Changes to a nanobody against the heme-degrading monooxygenase HmoA

The target was the heme-degrading monooxygenase HmoA from Actinomycetes, possibly a single domain of it.

Target sequence: MALEIALIDVVAGQEEAFEAAYREARRQLTAAGALSIRMTRGIETPTRFVLLVEWDSVETHEAFRAGEGFPIWRGLIGPHFANAPHVEHFNDVEG

Starting nanobody, numbered sequentially like the target: QVQLVESGGGVVQTGDSLMLSCTVSGHISSNSFIGWFRQTPRKQREFVAAISVGVDVKIYGNSVKGRFTVSRDNAKNMVYLRMNSLKPEDTAVYFCAVQGPDSWAIAQAESWLYWGQGTQVTVSS

The predicted pose of the binder on its target:
């Protein structure tokens, strides 16, 4: 199980449009096998968002990027990105 | 290696329509986008429209939404931009470009890999 973290900067003034686009686009993640999805908006920096997605593995996330859902996801939310998001995957620390 | 050649630019009147064409040669991933940007002197390139290669996903910049249509002819390896209800503000050099599947910021010119030479569109009052 791998947690994807995506740090996303949205073009100033497009935050609500981005949120609406995300609500439509998230079904592409679910269809690709996302185990859980959270989208969060920055308190100190309201143009900054963090997306958290649980996947079975990094390979499952990579398979989504090769599939037909990925251009749909990218086409809906990508116009609102101010820059390339920072994306990494993490394992749980047990305790 | 990818090459892009734009055509169809010219001088038109306010309210006219014009169709631009982009001939695309070389290998392009089915998850890529082919799109259009425009640039006026001393300004950065502005995103206009894009279409995905494999799945029919179309994206429009806010300034052209409802007026412009992007389309693709797979048999001819061509992408088109139909521009309706043209305004003087649409005057620019129009560029065709390709964004690979690993790029994210669709509206940002820096995320596009291959570019054509551009075609001039001039809209008179």
């Amino acid at each position: 199980m791998a947690l994807e973290i995506a740090l996303i900067d949205v073009v100033a003034g497009q935050e609500e449009a981005f949120e609406a686009a995300y609500r439509e686009a998230r079904r592409q993640l679910t269809a690709a096998g996302a185990l859980s999805i959270r989208m969060t908006r920055g308190i100190e920096t309201p143009t900054r968002f963090v997306l958290l997605v649980e996947w079975d593995s990094v390979e499952t996330h990579e398979a989504f990027r090769a599939g037909e859902g990925f251009p749909i996801w990218r086409g809906l939310i990508g116009p609102h990105f101010a820059n390339a998001p920072h994306v990494e995957h993490f394992n749980d620390v047990e305790g | 290696q990818v090459q892009l050649v734009e055509s169809g630019g010219g001088v038109v009147q306010t309210g006219d329509s014009l169709m631009l064409s982009c001939t695309v040669s070389g290998h392009i991933s089915s998850n890529s986008f082919i799109g259009w940007f425009r640039q006026t002197p001393r300004k950065q390139r502005e995103f206009v429209a894009a279409i995905s290669v494999g799945v029919d996903v179309k994206i429009y910049g806010n300034s052209v939404k409802g007026r412009f249509t992007v389309s693709r002819d797979n048999a001819k390896n061509m992408v088109y931009l139909r521009m309706n209800s043209l305004k003087p503000e649409d005057t620019a050099v129009y560029f065709c470009a390709v964004q690979g599947p690993d790029s994210w910021a669709i509206a940002q010119a820096e995320s596009w890999l291959y570019w054509g030479q551009g075609t001039q569109v001039t809209v008179s009052s």

All structures and changes in binding described here were computed, and none was measured.

1. Val57Met in CDR2, together with Leu113Asp in CDR3, gave a better predicted binder, which became the incumbent. Valine had rested against the target's Ile72, and the longer, flexible methionine also reached Gly75 and Leu76 along the same helix. Position 113 had no lasting contact with the target as either residue. The wider nonpolar contact is the likelier explanation, although the changes were not tested separately.

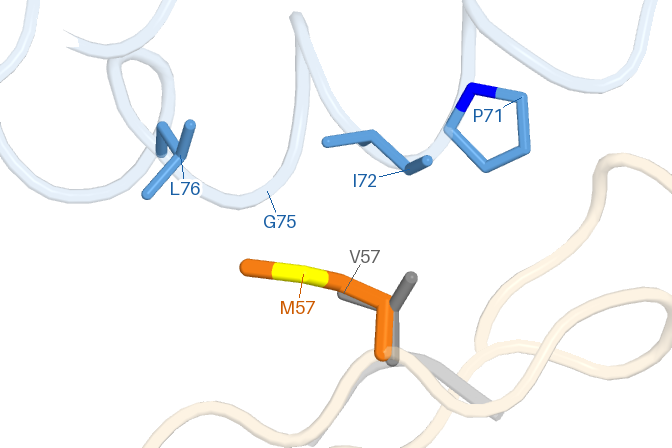
Val57Met beside the target's Pro71, Ile72, Gly75 and Leu76, with the old side chain gray, the new one orange and target residues blue. Only one of the repeated predictions is pictured each time, with dashes for its possible hydrogen bonds; some don't hold up in repeat predictions, and the text doesn't count them.

2. Asn31Phe in CDR1 with Gly100Leu in CDR3 ranked far worse, and the design could not be placed reliably on the target. In the incumbent, Asn31 hydrogen-bonded to the backbone of the target's Arg65, and the backbones of both binder residues bonded to Arg74. Either larger side chain might have crowded this arrangement.

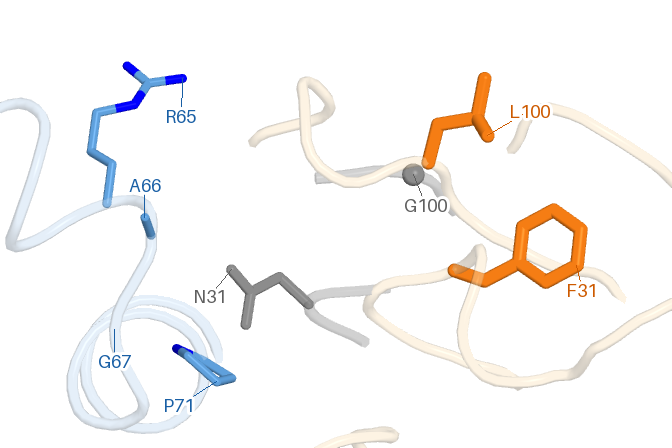
Asn31Phe and Gly100Leu laid onto the incumbent's pose, with target residues Arg65, Ala66, Gly67 and Pro71.

3. The combination of Phe33Met, Val55Thr and Ala105Ser was predicted to impair binding severely. The original residues, one from each CDR, had all made close contacts with the target: Phe33 with Pro71, Arg74 and Gly75, Val55 with Glu68 and Pro71, and Ala105 with Phe81 and Asn83. Removing a ring and adding hydroxyls may have weakened these patches, but no dependable pose emerged to show how.

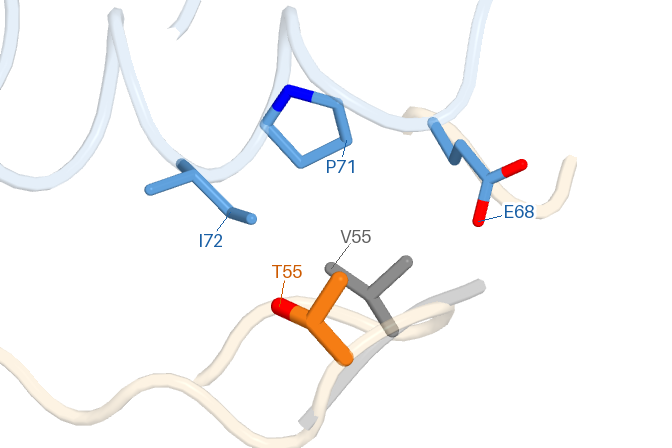
Val55Thr with the target's Glu68, Pro71 and Ile72.

4. Phe33Leu alone made a poorer predicted binder. Leucine stayed against the target's Arg74 but gave up the ring's contacts with Pro71 and Gly75. In these surroundings, the smaller side chain presumably left part of the helix uncovered.

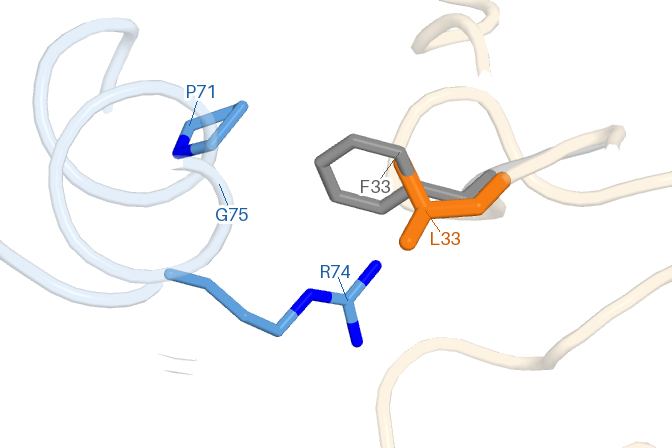
Phe33Leu with the target's Pro71, Arg74 and Gly75.

5. Ser103Gly in CDR3 was computed to be favorable and was carried forward. The backbone hydrogen bond from this position to the target's Arg74 survived, and the neighboring binder residue, Trp104, gained contact with the target's Trp73. Glycine allows backbone angles that are costly for other residues, which may have let the tryptophan settle further in.

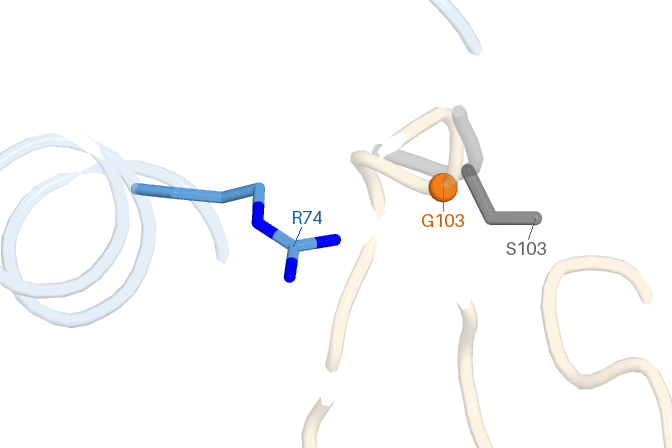
Ser103Gly with the target's Arg74.

6. For Ser32Tyr with Phe33Val, both in CDR1, the predicted effect was strongly negative, and the binding position became uncertain. Ser32 had only grazed the target's Arg74, while Phe33 covered Pro71, Arg74 and Gly75. Tyrosine may have been too bulky, or valine too short, and this design could not distinguish the two.

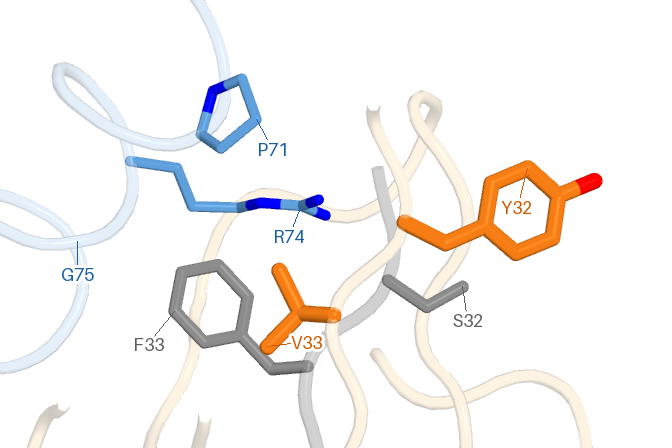
Phe33Val and Ser32Tyr with the target's Pro71, Arg74 and Gly75.

7. Phe33Met, Ile59Met and Trp104His together ranked much worse. Histidine gained a hydrogen bond to the target's Arg65 and still met Phe70, Phe81 and Pro85, but lost the tryptophan's contacts with Trp73 and Arg74. Met33 retained only Arg74, and the binder's Val55 came away from Glu68. Met59 in CDR2 added the target's Pro79 to the existing Gly75 contact. The gains apparently could not make up for the lost aromatic surface, though no single change can be blamed.

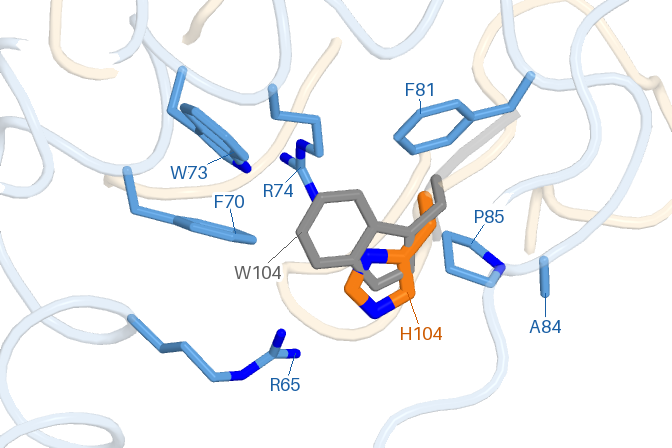
Trp104His among the target's Arg65, Phe70, Trp73, Arg74, Phe81, Ala84 and Pro85.

8. On its own, Asn31Leu was computed to be highly unfavorable. Asparagine had bonded to the target backbone at Arg65 and Ala66, touched Pro71, and bonded through its own backbone to Arg74. Leucine, whose side chain cannot form hydrogen bonds, held no stable contact here. The binder's Ser32 picked up a bond to Arg74 while Phe33 lost Pro71, suggesting that CDR1 had shifted.

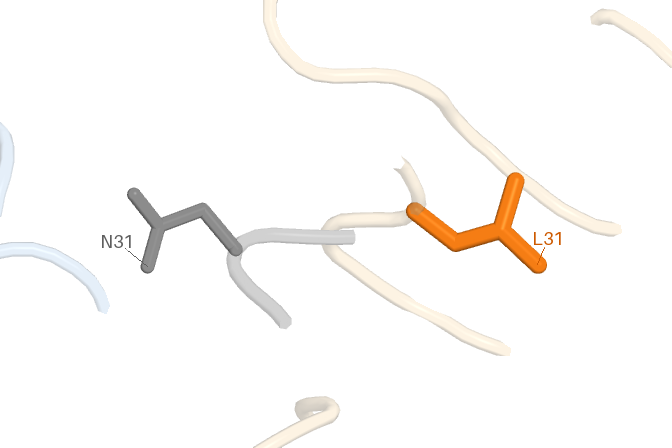
Asn31Leu, with the old binder laid onto the new pose and no target residue near enough to draw.

9. Pro101Glu in CDR3 left predicted binding essentially unchanged, and the incumbent was kept. Both residues merely brushed the target's Phe70 and Arg74. The new carboxylate formed no salt bridge with that arginine, so proximity to a positive charge seems to have earned little.

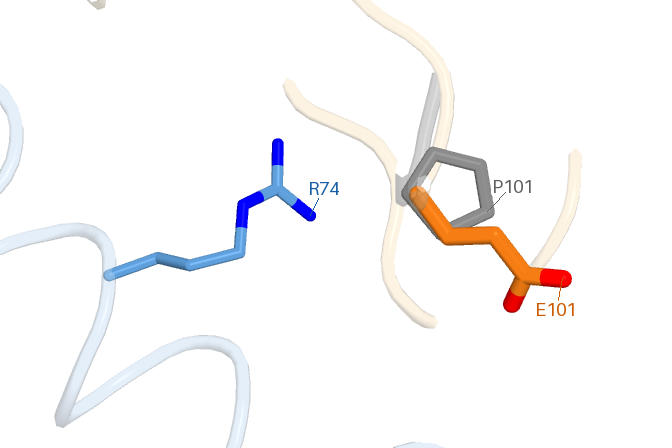
Pro101Glu with the target's Arg74.

10. Phe33Trp, Gly103Asn and Ile106Asn produced a far poorer predicted binder, with no trustworthy pose. In the incumbent, Ile106 in CDR3 lay against the target's Gly78 and Pro79 and shared a backbone hydrogen bond with Gly78. A polar amide could suit that surface badly. The larger ring at binder position 33 and the loss of glycine at 103, both beside the target's Arg74, were also plausible causes.

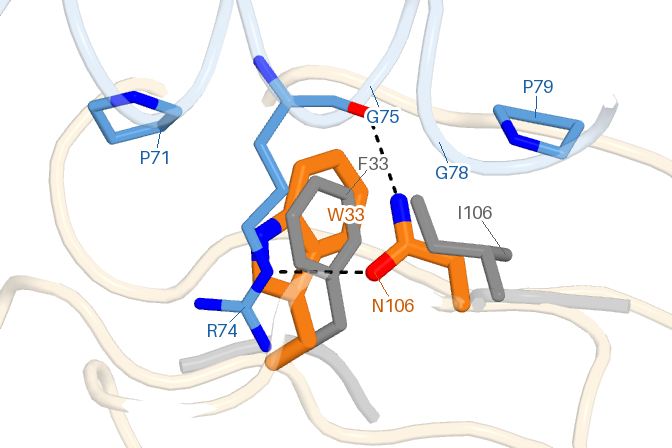
Ile106Asn and Phe33Trp with the target's Pro71, Arg74, Gly75, Gly78 and Pro79.

11. Val55Thr, now by itself, was predicted to impair binding greatly. Valine had sat snugly against the target's Glu68 and Pro71, whereas threonine only skimmed these and Ile72. The two side chains have nearly the same shape, so the likely cost was putting a hydroxyl where a methyl had fitted. This change might have been enough to explain design 3.

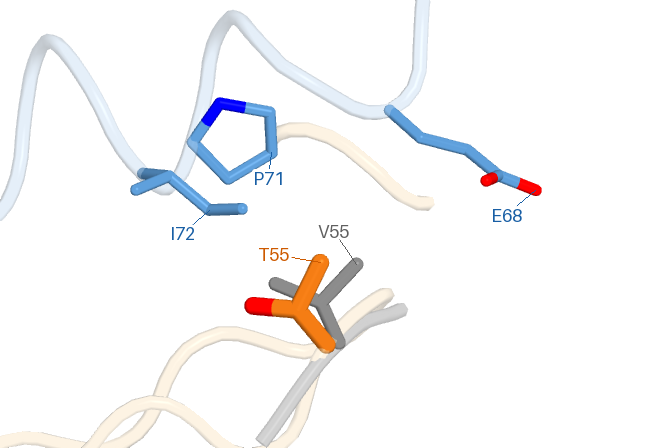
Val55Thr with the target's Glu68, Pro71 and Ile72.

12. Ile106Phe ranked worse. The ring reached the target's Arg74 and Gly75 as well as Gly78 and Pro79, but the backbone hydrogen bond to Gly78 disappeared. Nearby, the binder's Ala105 lost the target's Phe81, while Gln108 gained a bond to the backbone of Ala82. The extra bulk probably displaced CDR3 at a cost greater than the added surface repaid.

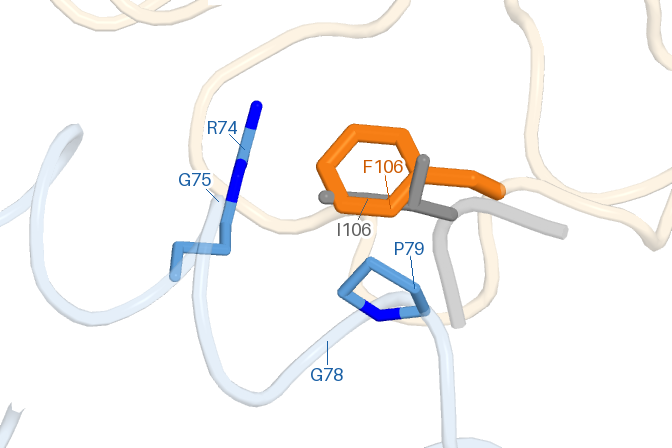
Ile106Phe with the target's Arg74, Gly75, Gly78 and Pro79.

13. Pairing Gly103Asn with Ala107Val had a large negative predicted effect. Each position kept its own contact, the backbone bond to the target's Arg74 from 103 and the contact with Pro79 from 107. The losses fell between them, where Trp104 left the target's Trp73 and Arg74, and Ala105 left Phe81. This fitted the idea that glycine helps seat the tryptophan, although the valine could also have moved the loop.

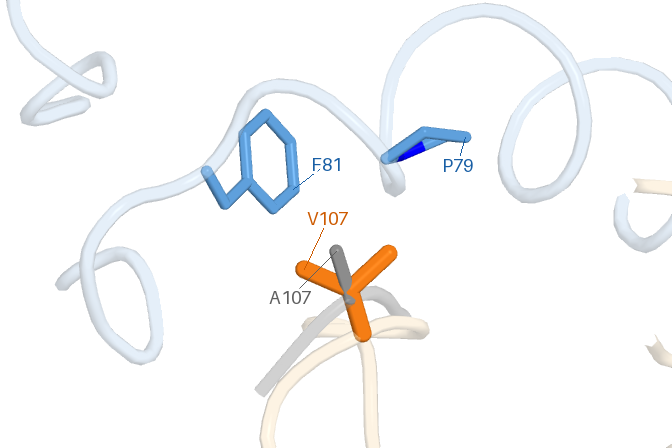
Ala107Val with the target's Pro79 and Phe81.

14. Trp104Gln, Ala105Arg and Gln108Arg were computed to be very unfavorable, and the complex could not be modelled with confidence. Trp104 had nestled among the target's Phe70, Trp73, Arg74, Phe81 and Pro85, a largely nonpolar site that glutamine would be expected to fill poorly. Long, charged arginines may also have been awkward where Ala105 met the target's Phe81 and Asn83, and Gln108 met Ala82.

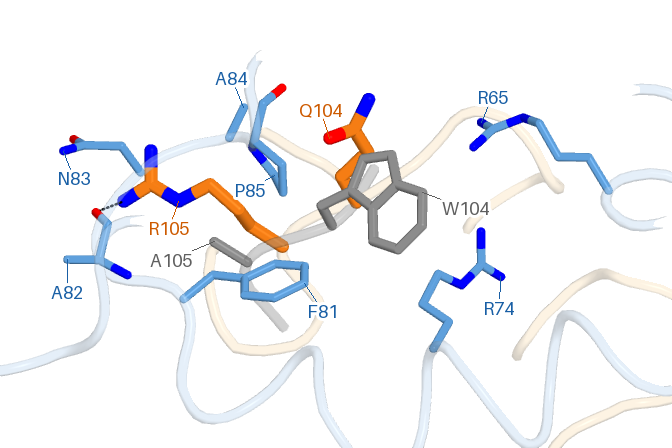
Trp104Gln and Ala105Arg with the target's Arg65, Arg74, Phe81, Ala82, Asn83, Ala84 and Pro85.

15. Ser52Arg in CDR2 with Gly100Arg ranked far below the incumbent, again without a credible pose. Ser52 had lightly touched the target's Pro71, and Gly100 had bonded through its backbone to Arg74. Crowding or repulsion from that arginine could be responsible. As in design 2, Gly100 was replaced alongside another residue, so its own importance remained uncertain.

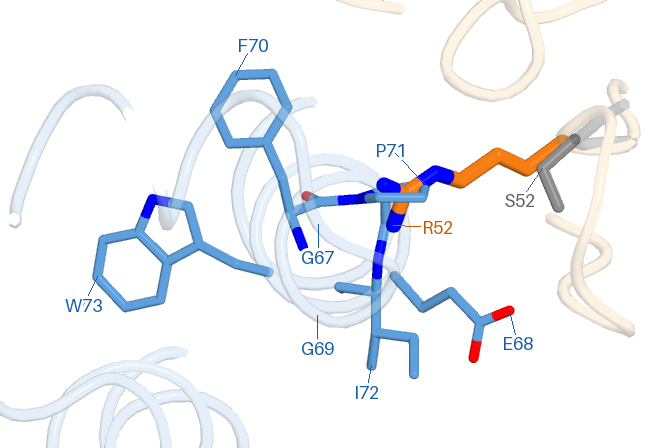
Ser52Arg laid onto the incumbent's pose, with the target's stretch from Gly67 to Trp73.

16. Asn31Leu and Phe33Leu, combined with Gln99Leu in CDR3, were predicted to improve binding, and this design became the incumbent. Leu31 now lay against the target's Ala66 and Pro71 and kept the backbone bond to Arg74, trading asparagine's side-chain bonds for nonpolar contact. Leu33 and Leu99 only grazed Arg74, to which Gln99 had hydrogen-bonded. Both CDR1 changes had ranked worse singly, so the leucines may have fitted as a group. The contacts did not fully explain the gain, and Gln99Leu was never tried alone.

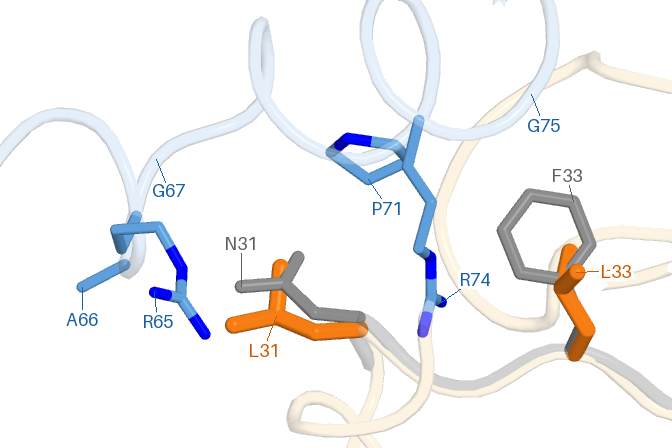
Asn31Leu and Phe33Leu with the target's Arg65, Ala66, Gly67, Pro71, Arg74 and Gly75.

Design 16 was the best overall, a far better predicted binder than the starting nanobody, with a confidently modelled interface. It carried Asn31Leu, Phe33Leu, Val57Met, Gln99Leu, Ser103Gly and Leu113Asp.

Final sequence: QVQLVESGGGVVQTGDSLMLSCTVSGHISSLSLIGWFRQTPRKQREFVAAISVGVDMKIYGNSVKGRFTVSRDNAKNMVYLRMNSLKPEDTAVYFCAVLGPDGWAIAQAESWDYWGQGTQVTVSS

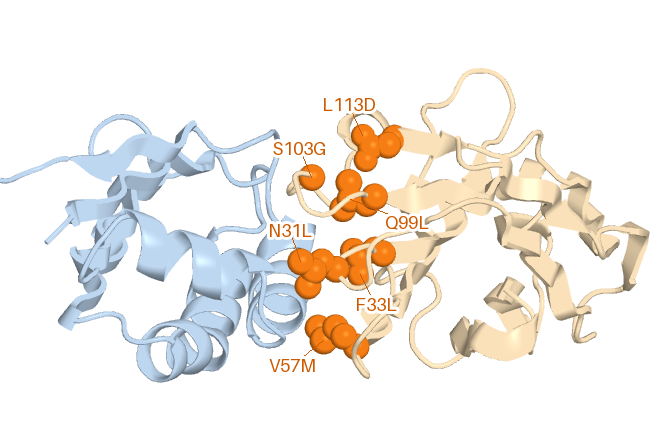
The whole final complex, with the target pale blue, the binder pale orange and side chains that differ from the start as orange spheres.

The predictions favor a binder that covers the target's helix from Phe70 to Pro79 and its flanking loops with closely fitted, mostly nonpolar side chains. In CDR3, that means a large aromatic at 104, here tryptophan, against the target's Phe70, Trp73, Arg74, Ile77, Phe81 and Pro85. Around it they favor glycine at 103, isoleucine at 106 and, less certainly, small alanines at 105 and 107. In CDR2, they favor nonpolar valine at 55 against the target's Pro71, and probably methionine at 57 reaching Leu76.

The polar anchors retained in the best design were backbone bonds from binder positions 31, 100 and 103 to the target's Arg74, the backbone bond from Ile106 to Gly78, and a salt bridge from the binder's Asp102, never varied, to Arg65. The predictions argue against a hydroxyl at binder position 55 and a phenyl ring at 106 and, from combined changes only, against bulk at 100 or smaller polar residues at 104. Positions 31, 33 and 99 are best treated as a set, since leucine was favored at all three together but not at 31 or 33 alone.